A glutamine lies at the centre of this helical site on a bacterial RNA polymerase sigma factor, between a cluster of aspartates and a hydrophobic patch. The binder is a nanobody.

Target sequence: MSKGHEKEKGNLNPDNTRQYDADSFNRLVLENQEKIYSLFRRMVASHDEADDLTQETFIKVYKNLSKFRRESAPFTWIYRIAVNTGINYLRRQKARQYIGLDSANLKSGDDVNHNSELTNRLLQKALKKISPKQQMVIILRSYQGLPFKEVANIMESTENAAKVNFSHALKSLKRVLENMGASYESM

Starting nanobody: QVQLQESGGGLVQAGGSLRLSCAASERISSFKAMGWFRQAPGREREFLAQITSKGDITYYAESVKDRTTISRDNAKNTVYLEMNNLNADDTGIYFCAAGKRRFSTKPDAYAYWGQGTQVTVSS

Predicted complex (target, then binder):
């Protein structure tokens, strides 16, 4: 009998299950939407792309609220949906670039990004050159500030694997940044 | 240019209900989201509710969620706010806004604003 906590949480009765689901969704959006949007903004080029991915994530959360009520870690669950949504999007983008369907997905002439300093623009460009999973590990750990235990739960790995993957992702990012700096100076 | 016009404000008795409308000059389905805010005297604009253009997903500020409903009618190009069980703290100017970004409670996520409509709750 794992219901020792049920009476303490008995402020909601079974007849209010639909209202509880709506309250739960409202709270999840308010607590997480900026974090989820910020995660996608570091993965994609435009506000519209990040907004669309954010909406897709919360639509999926809404459709699966009954599963949410059974989760002991709702934060991890939302982030798994967001991570999978973002990785799948990036993989589709690379496939389209490979076959030339979206060659206009270029960074052509918009290098004067006005929302960041030059260093931030270089970092964002460098992030896009490493694998989607490496991007995600860096974003979750370095930009979102999540502990490795949480990163591992979100990425469905062990804590030790998350630490190793983060270390490898940082080395890859550093190498990309160095190549960008050396290439820039040789001009 | 997008124009938003609120109506339905005025004097309301404590315990009563508020029903506001917001007519848009363009199709409201073309925006990312529509929201309602309010501003009490001497305070900053406070988020109340948003409805998204896709999926008709609604969400509300915690302070008002139990007594507030946002809805829309695309055929009339109109967004509605209903709020029940009003009290003096609900007095203020109520604004309709059209959003550039879904799922945000911050005013800077909204590109277009109505002029606002005064609601006064009497005791």
């Amino acid at each position: 009998m794992s219901k020792g906590h049920e009476k303490e949480k008995g402020n909601l009765n079974p007849d209010n299950t639909r209202q509880y689901d709506a309250d739960s969704f409202n709270r999840l959006v308010l607590e997480n939407q900026e974090k989820i949007y910020s995660l996608f903004r570091r993965m994609v080029a435009s506000h519209d792309e990040a907004d669309d991915l954010t909406q897709e994530t919360f639509i999926k959360v809404y459709k699966n609220l009954s599963k949410f009520r059974r989760e002991s870690a709702p934060f991890t669950w939302i982030y798994r949906i967001a991570v999978n949504t973002g990785i799948n999007y990036l993989r589709r983008q690379k496939a389209r670039q490979y076959i030339g369907l979206d060659s206009a997905n270029l960074k052509s002439g918009d290098d004067v990004n006005h929302n960041s300093e030059l260093t931030n623009r270089l970092l964002q460009k460098a992030l896009k050159k490493i694998s989607p999973k490496q991007q995600m590990v860096i974003i979750l750990r370095s930009y979102q500030g999540l502990p490795f235990k949480e990163v591992a739960n979100i990425m469905e790995s062990t804590e030790n694997a998350a630490k190793v993957n983060f270390s490898h992702a940082l080395k890859s990012l550093k190498r990309v940044l160095e190549n960008m700096g050396a290439s820039y100076e040789s001009m | 240019q997008v124009q938003l016009q609120e109506s339905g404000g005025g004097l309301v008795q404590a315990g009563g209900s508020l029903r506001l409308s917001c007519a848009a000059s363009e199709r409201i389905s073309s925006f990312k989201a529509m929201g309602w805010f309010r501003q009490a005297p001497g305070r900053e604009r406070e988020f109340l509710a948003q409805i998204t253009s896709k999926g008709d997903i609604t969400y509300y500020a915690e302070s008002v969620k139990d007594r507030t409903t946002i809805s829309r009618d695309n055929a009339k190009n109109t967004v509605y706010l209903e709020m029940n069980n009003l009290n003096a703290d609900d007095t203020g100017i109520y604004f309709c806004a059209a959003g550039k970004r879904r799922f945000s409670t911050k005013p800077d996520a909204y590109a277009y604003w109505g002029q606002g409509t005064q609601v006064t709750v009497s005791s």

Every structure and outcome here comes from prediction, and none from measurement. Residues are numbered sequentially along each chain, without an antibody numbering scheme. Mutations are always in the nanobody.

## Positions 59, 101 and 104

Problem: How does the starting design fare with Y59R in CDR2 and R101K and S104N in CDR3?

Solution: It ranks far lower, with no reliable pose. Originally, Y59 rests on target V29 and L30, R101 forms a salt bridge with target E34, and S104 only grazes the surface. A charge may suit those hydrophobic residues poorly, but the three mutations' effects cannot be separated.

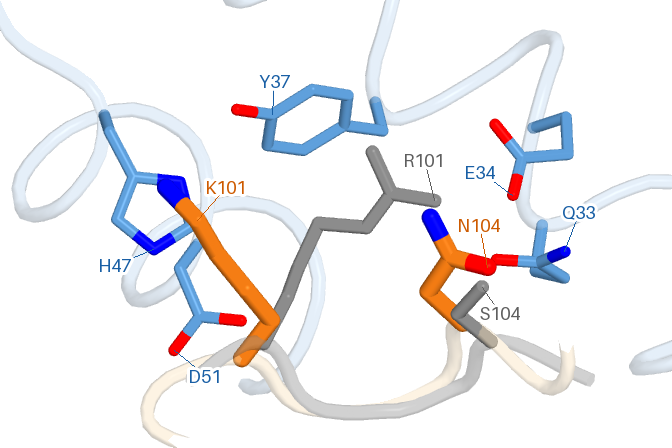
R101K and S104N are overlaid on the earlier pose, old side chains gray and new ones orange, with target Q33, E34 and Y37 in blue. Throughout, dashed lines are the polar contacts of just the one model drawn; the text counts only contacts that most of the models share.

## Positions 52 and 59

Problem: What do T52L and Y59Q, both in CDR2, do?

Solution: The modelled interface deteriorates, and the nanobody's placement becomes uncertain. T52 has no stable contact to lose. Glutamine may be a poor substitute for the ring against target V29 and L30, though the leucine could also matter.

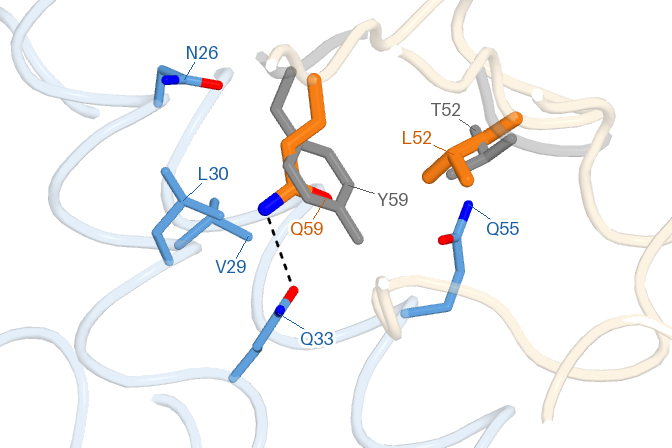
Y59Q and T52L appear with target V29, L30 and Q55.

## Positions 52, 100 and 108

Problem: What follows from T52N in CDR2 with K100R and D108S in CDR3?

Solution: The variant ranks far lower and cannot be placed with confidence. Of the original residues, only K100 holds the target, through a backbone hydrogen bond to H47. Arginine could in principle keep that bond, so the contacts leave the drop unexplained.

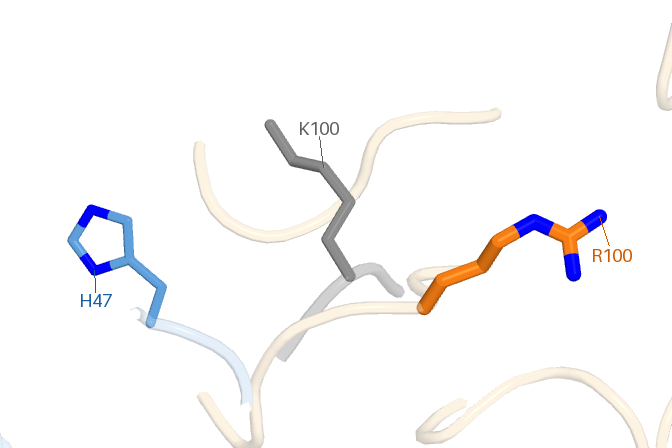
K100R is drawn beside target H47.

## Positions 55 and 108

Problem: How does G55T in CDR2 combine with D108S in CDR3?

Solution: The modelled interface improves, and both mutations are carried forward. Where glycine has no lasting contact, threonine lies against target I59, while position 108 stays unengaged. The added packing is a plausible cause, although neither mutation is tested alone.

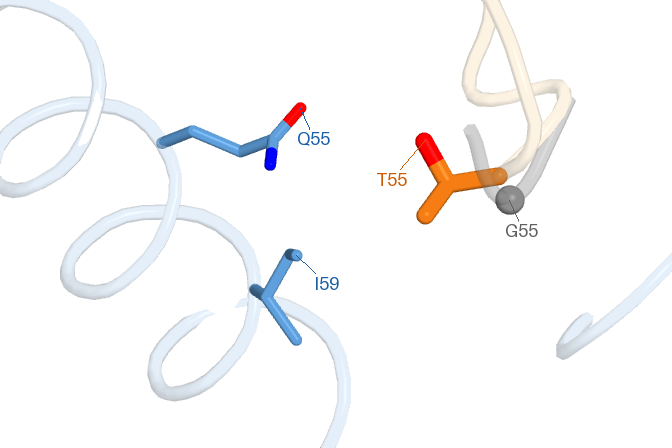
G55T appears near target Q55 and I59, with the old binder laid onto the new pose.

## Positions 32 and 102

Problem: Where do K32Y in CDR1 and R102N in CDR3 leave the design?

Solution: It ranks far lower than the best design so far, without a dependable pose. Beforehand, K32 forms salt bridges with target D48, D51 and D52, while R102 pairs with the last two and hydrogen-bonds to target Q55. Removing two positive charges probably leaves this acidic cluster without partners.

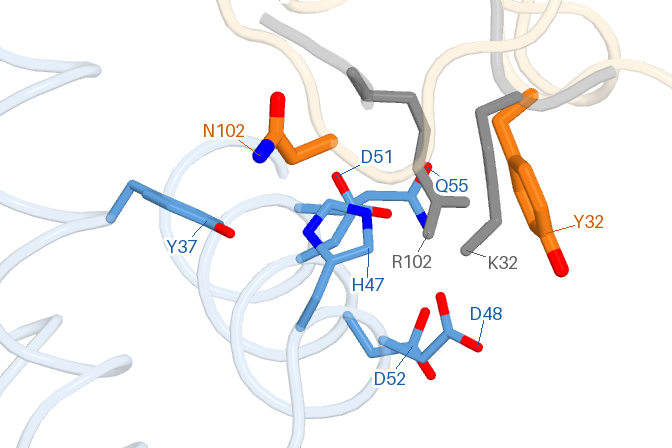
R102N and K32Y are overlaid on the earlier pose near target D48, D51, D52 and Q55.

## Positions 102, 103 and 106

Problem: What happens when CDR3 takes R102G, F103S and K106R?

Solution: The modelled interface deteriorates sharply, and no clear pose emerges. Glycine cannot make the salt bridges of R102, and serine lacks the ring that F103 sets against target V29, Q55 and F58. Either loss could be costly, as could replacing K106 beside target E34.

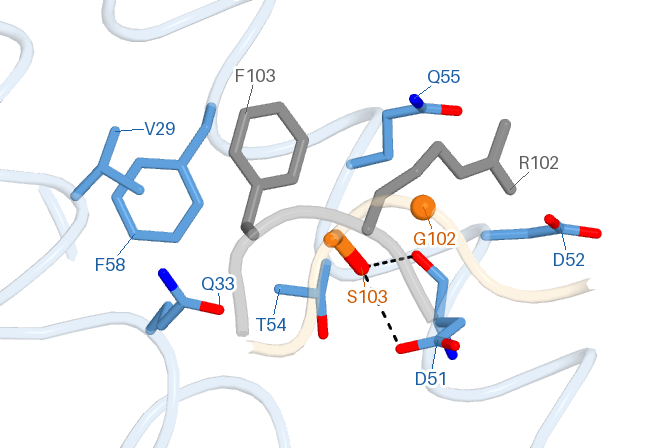
F103S and R102G are shown with target V29, D51, D52, Q55 and F58.

## Position 101

Problem: What does R101K in CDR3 do alone?

Solution: This variant ranks far lower and has no trustworthy pose. In the best design so far, R101 pairs with target E34, hydrogen-bonds to Q33 and lies against Y37, H47 and D51. Lysine keeps the charge, which suggests that arginine's reach and flat, hydrogen-bonding tip matter here.

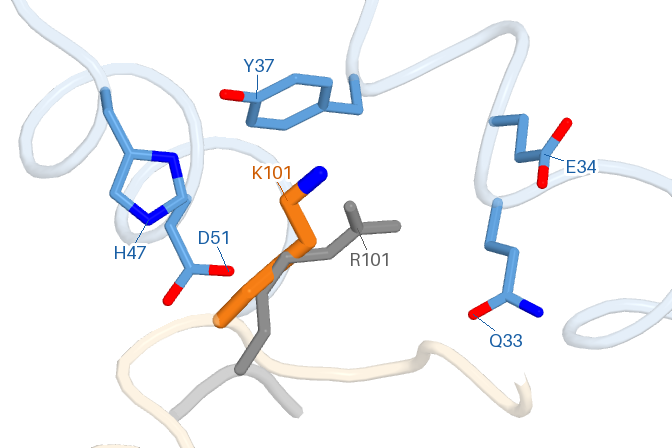
R101K is drawn among target Q33, E34, Y37, H47 and D51.

## Position 32

Problem: How does the design respond to K32R in CDR1?

Solution: It ranks higher, and K32R is kept. Lysine forms salt bridges with target D48, D51 and D52, whereas arginine bridges to D51 and D52 and presses against D48 and D51. Its broader tip apparently fits the cluster more closely while preserving the charge.

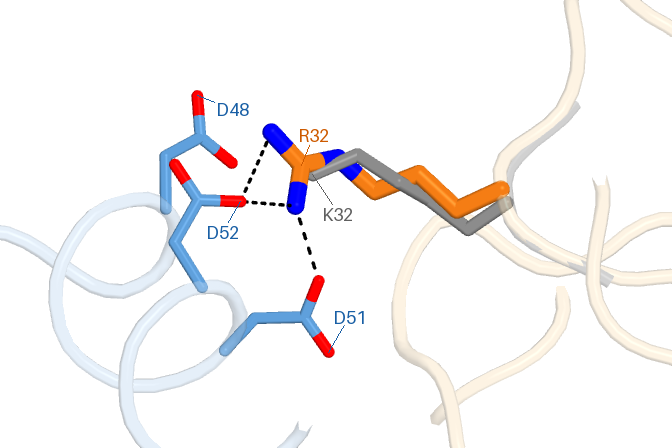
K32R appears beside target D48, D51 and D52.

## Positions 32, 100 and 106

Problem: What comes of R32K in CDR1 with K100R and K106A in CDR3?

Solution: The modelled interface deteriorates greatly, leaving the pose unresolved. R32K undoes the previous gain, and alanine cannot form the salt bridge that K106 now makes with target E34. Both may contribute. K100 only brushes target D51, so its part is unclear.

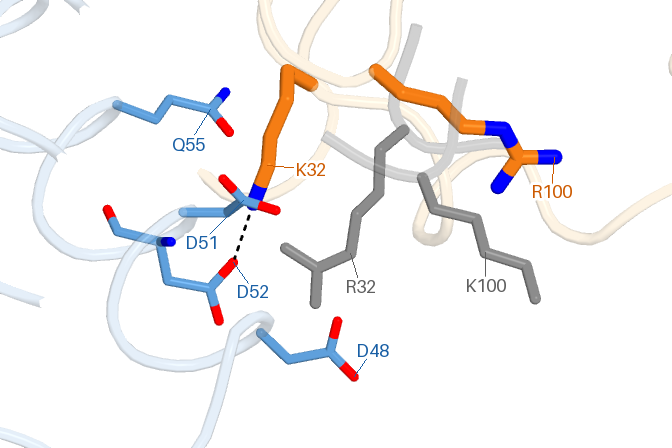
R32K and K100R are shown with target D48, D51, D52 and Q55.

## Positions 32 and 102 again

Problem: How does R32K in CDR1 fare alongside R102Y in CDR3?

Solution: The pair ranks far lower, with no convincing placement. Both arginines that bridge to target D51 and D52 are replaced. Tyrosine offers bulk and a hydroxyl but no positive charge, which probably adds to the cost of returning to lysine.

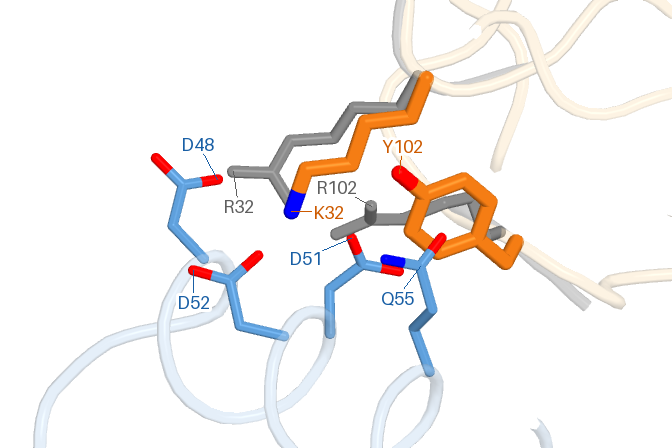
R102Y and R32K are overlaid on the earlier pose beside target D48, D51, D52 and Q55.

## Position 30

Problem: What is the effect of S30N in CDR1?

Solution: The ranking is essentially unchanged, and the variant is set aside. Neither serine nor asparagine holds a steady contact. Elsewhere, binder I57 gains packing against target I59, with no evident benefit.

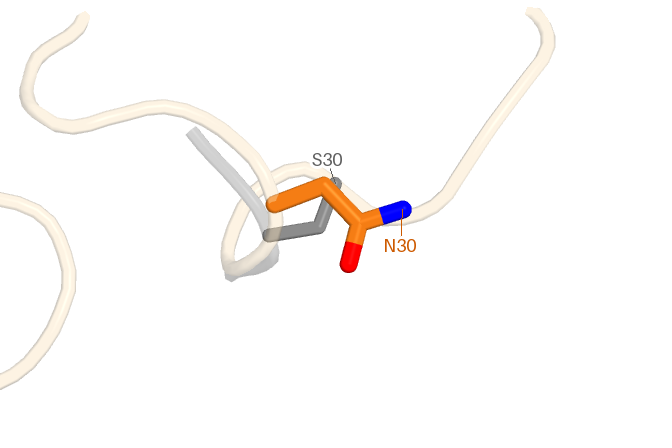
S30N is shown with no target residue near enough to draw.

## Positions 52, 53 and 108

Problem: Where does a variant with T52V and S53L in CDR2 and S108E in CDR3 rank?

Solution: It ranks lower. Position 52 still skims target Q55, and the other two remain unengaged. Binder I57 gains contact with target Y62, but binder R32 loses its packing against target D51, so the cost may be indirect.

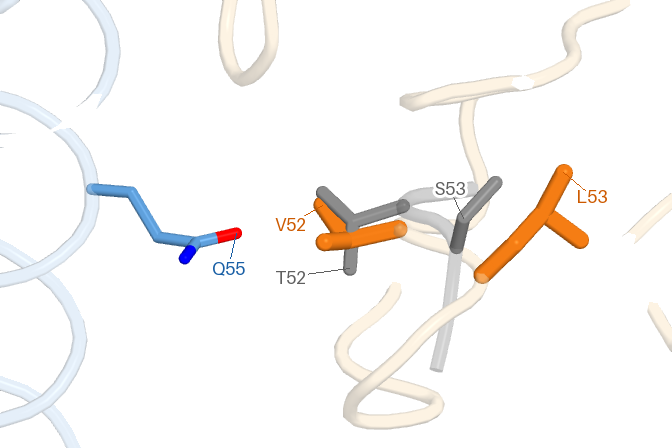
T52V and S53L appear with target Q55.

## Positions 32, 52 and 53

Problem: What if R32K in CDR1 joins T52V and S53R in CDR2?

Solution: The modelled interface deteriorates severely. Where R32 touches all three target aspartates, K32 here keeps only a salt bridge to target D52. The mutated CDR2 positions gain no contacts, though binder I57 again reaches target Y62. Reduced contact with the acidic cluster is a likely cause, but R32K is not isolated.

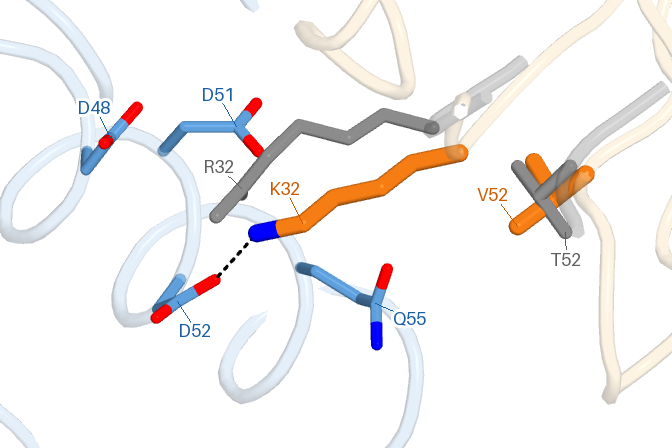
R32K and T52V are drawn with target D48, D51, D52 and Q55.

## Position 106

Problem: How does K106S in CDR3 fare by itself?

Solution: The variant ranks far lower and lacks a reliable pose. K106 lies against target E34 and forms a salt bridge with it. Serine, short and neutral, can probably do neither.

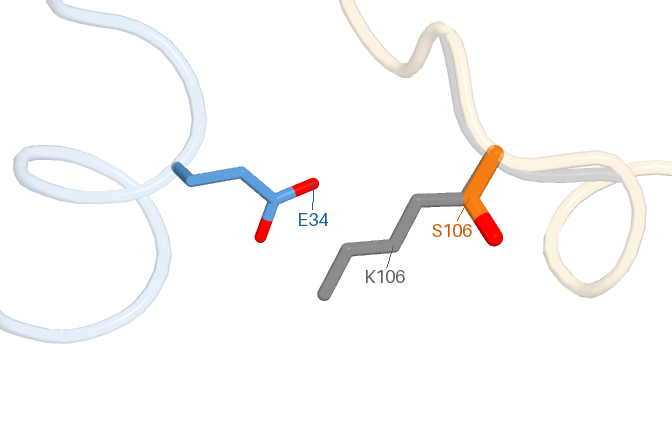
K106S is overlaid on the earlier pose next to target E34.

## Positions 30, 52 and 105

Problem: What do S30N in CDR1, T52V in CDR2 and T105S in CDR3 do together?

Solution: The modelled interface improves, and all three are kept. T105 only grazes target L30 and Q33, whereas S105 makes backbone and side-chain hydrogen bonds with Q33. N30 and V52 add no contacts. Binder Y59 also gains a hydrogen bond to target Q33, and binder T55 and I57 settle against target I59 and Y62 respectively. Binder K106 still touches target E34 but loses its salt bridge. The smaller serine may let the loop sit closer, though the gain belongs to the combination.

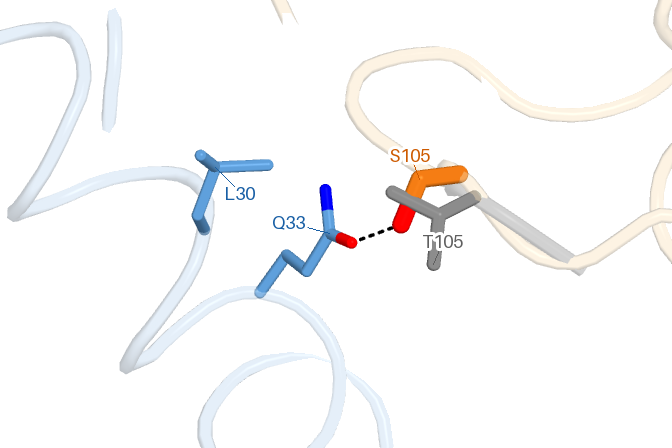
T105S is shown beside target L30 and Q33.

## What the predictions favor

The best design overall carries S30N, K32R, T52V, G55T, T105S and D108S. It ranks far higher than the start, and its interface is predicted with confidence.

Final nanobody: QVQLQESGGGLVQAGGSLRLSCAASERISNFRAMGWFRQAPGREREFLAQIVSKTDITYYAESVKDRTTISRDNAKNTVYLEMNNLNADDTGIYFCAAGKRRFSSKPSAYAYWGQGTQVTVSS

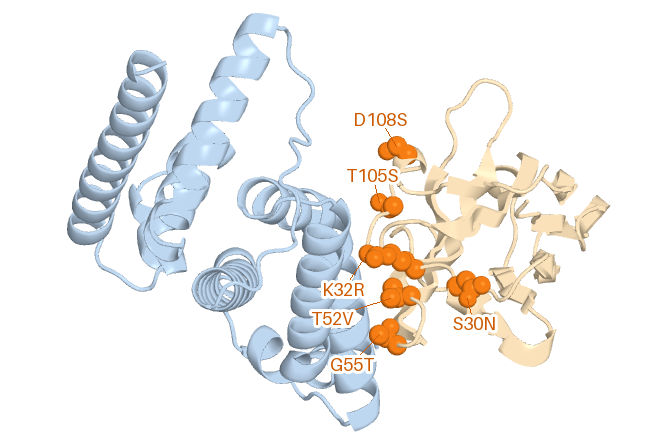
The final complex shows the target in pale blue and the binder in pale orange, with side chains that differ from the start as orange spheres.

The predictions favor arginines at binder positions 32 and 102, facing the target's aspartate cluster, and another at 101, against target E34 and Y37. Charge alone seems insufficient, since arginine outranks lysine at both 32 and 101. At binder position 106, lysine beside target E34 is strongly preferred to serine.

The target's hydrophobic patch of F25, V29, L30 and F58 is covered by the aromatic rings of binder Y59 and F103, while binder T55 and I57 extend the packing to target I59 and Y62. Small polar side chains at binder 104 and 105 hydrogen-bond to target E34 and Q33. Support for these positions comes from modelled contacts and combined mutations, so it is less direct.

The predictions argue against removing positive charge opposite the acidic residues, or trading the two aromatic rings for polar side chains. Variants carrying K100R or a large residue at binder position 53 also rank lower, though always alongside other mutations.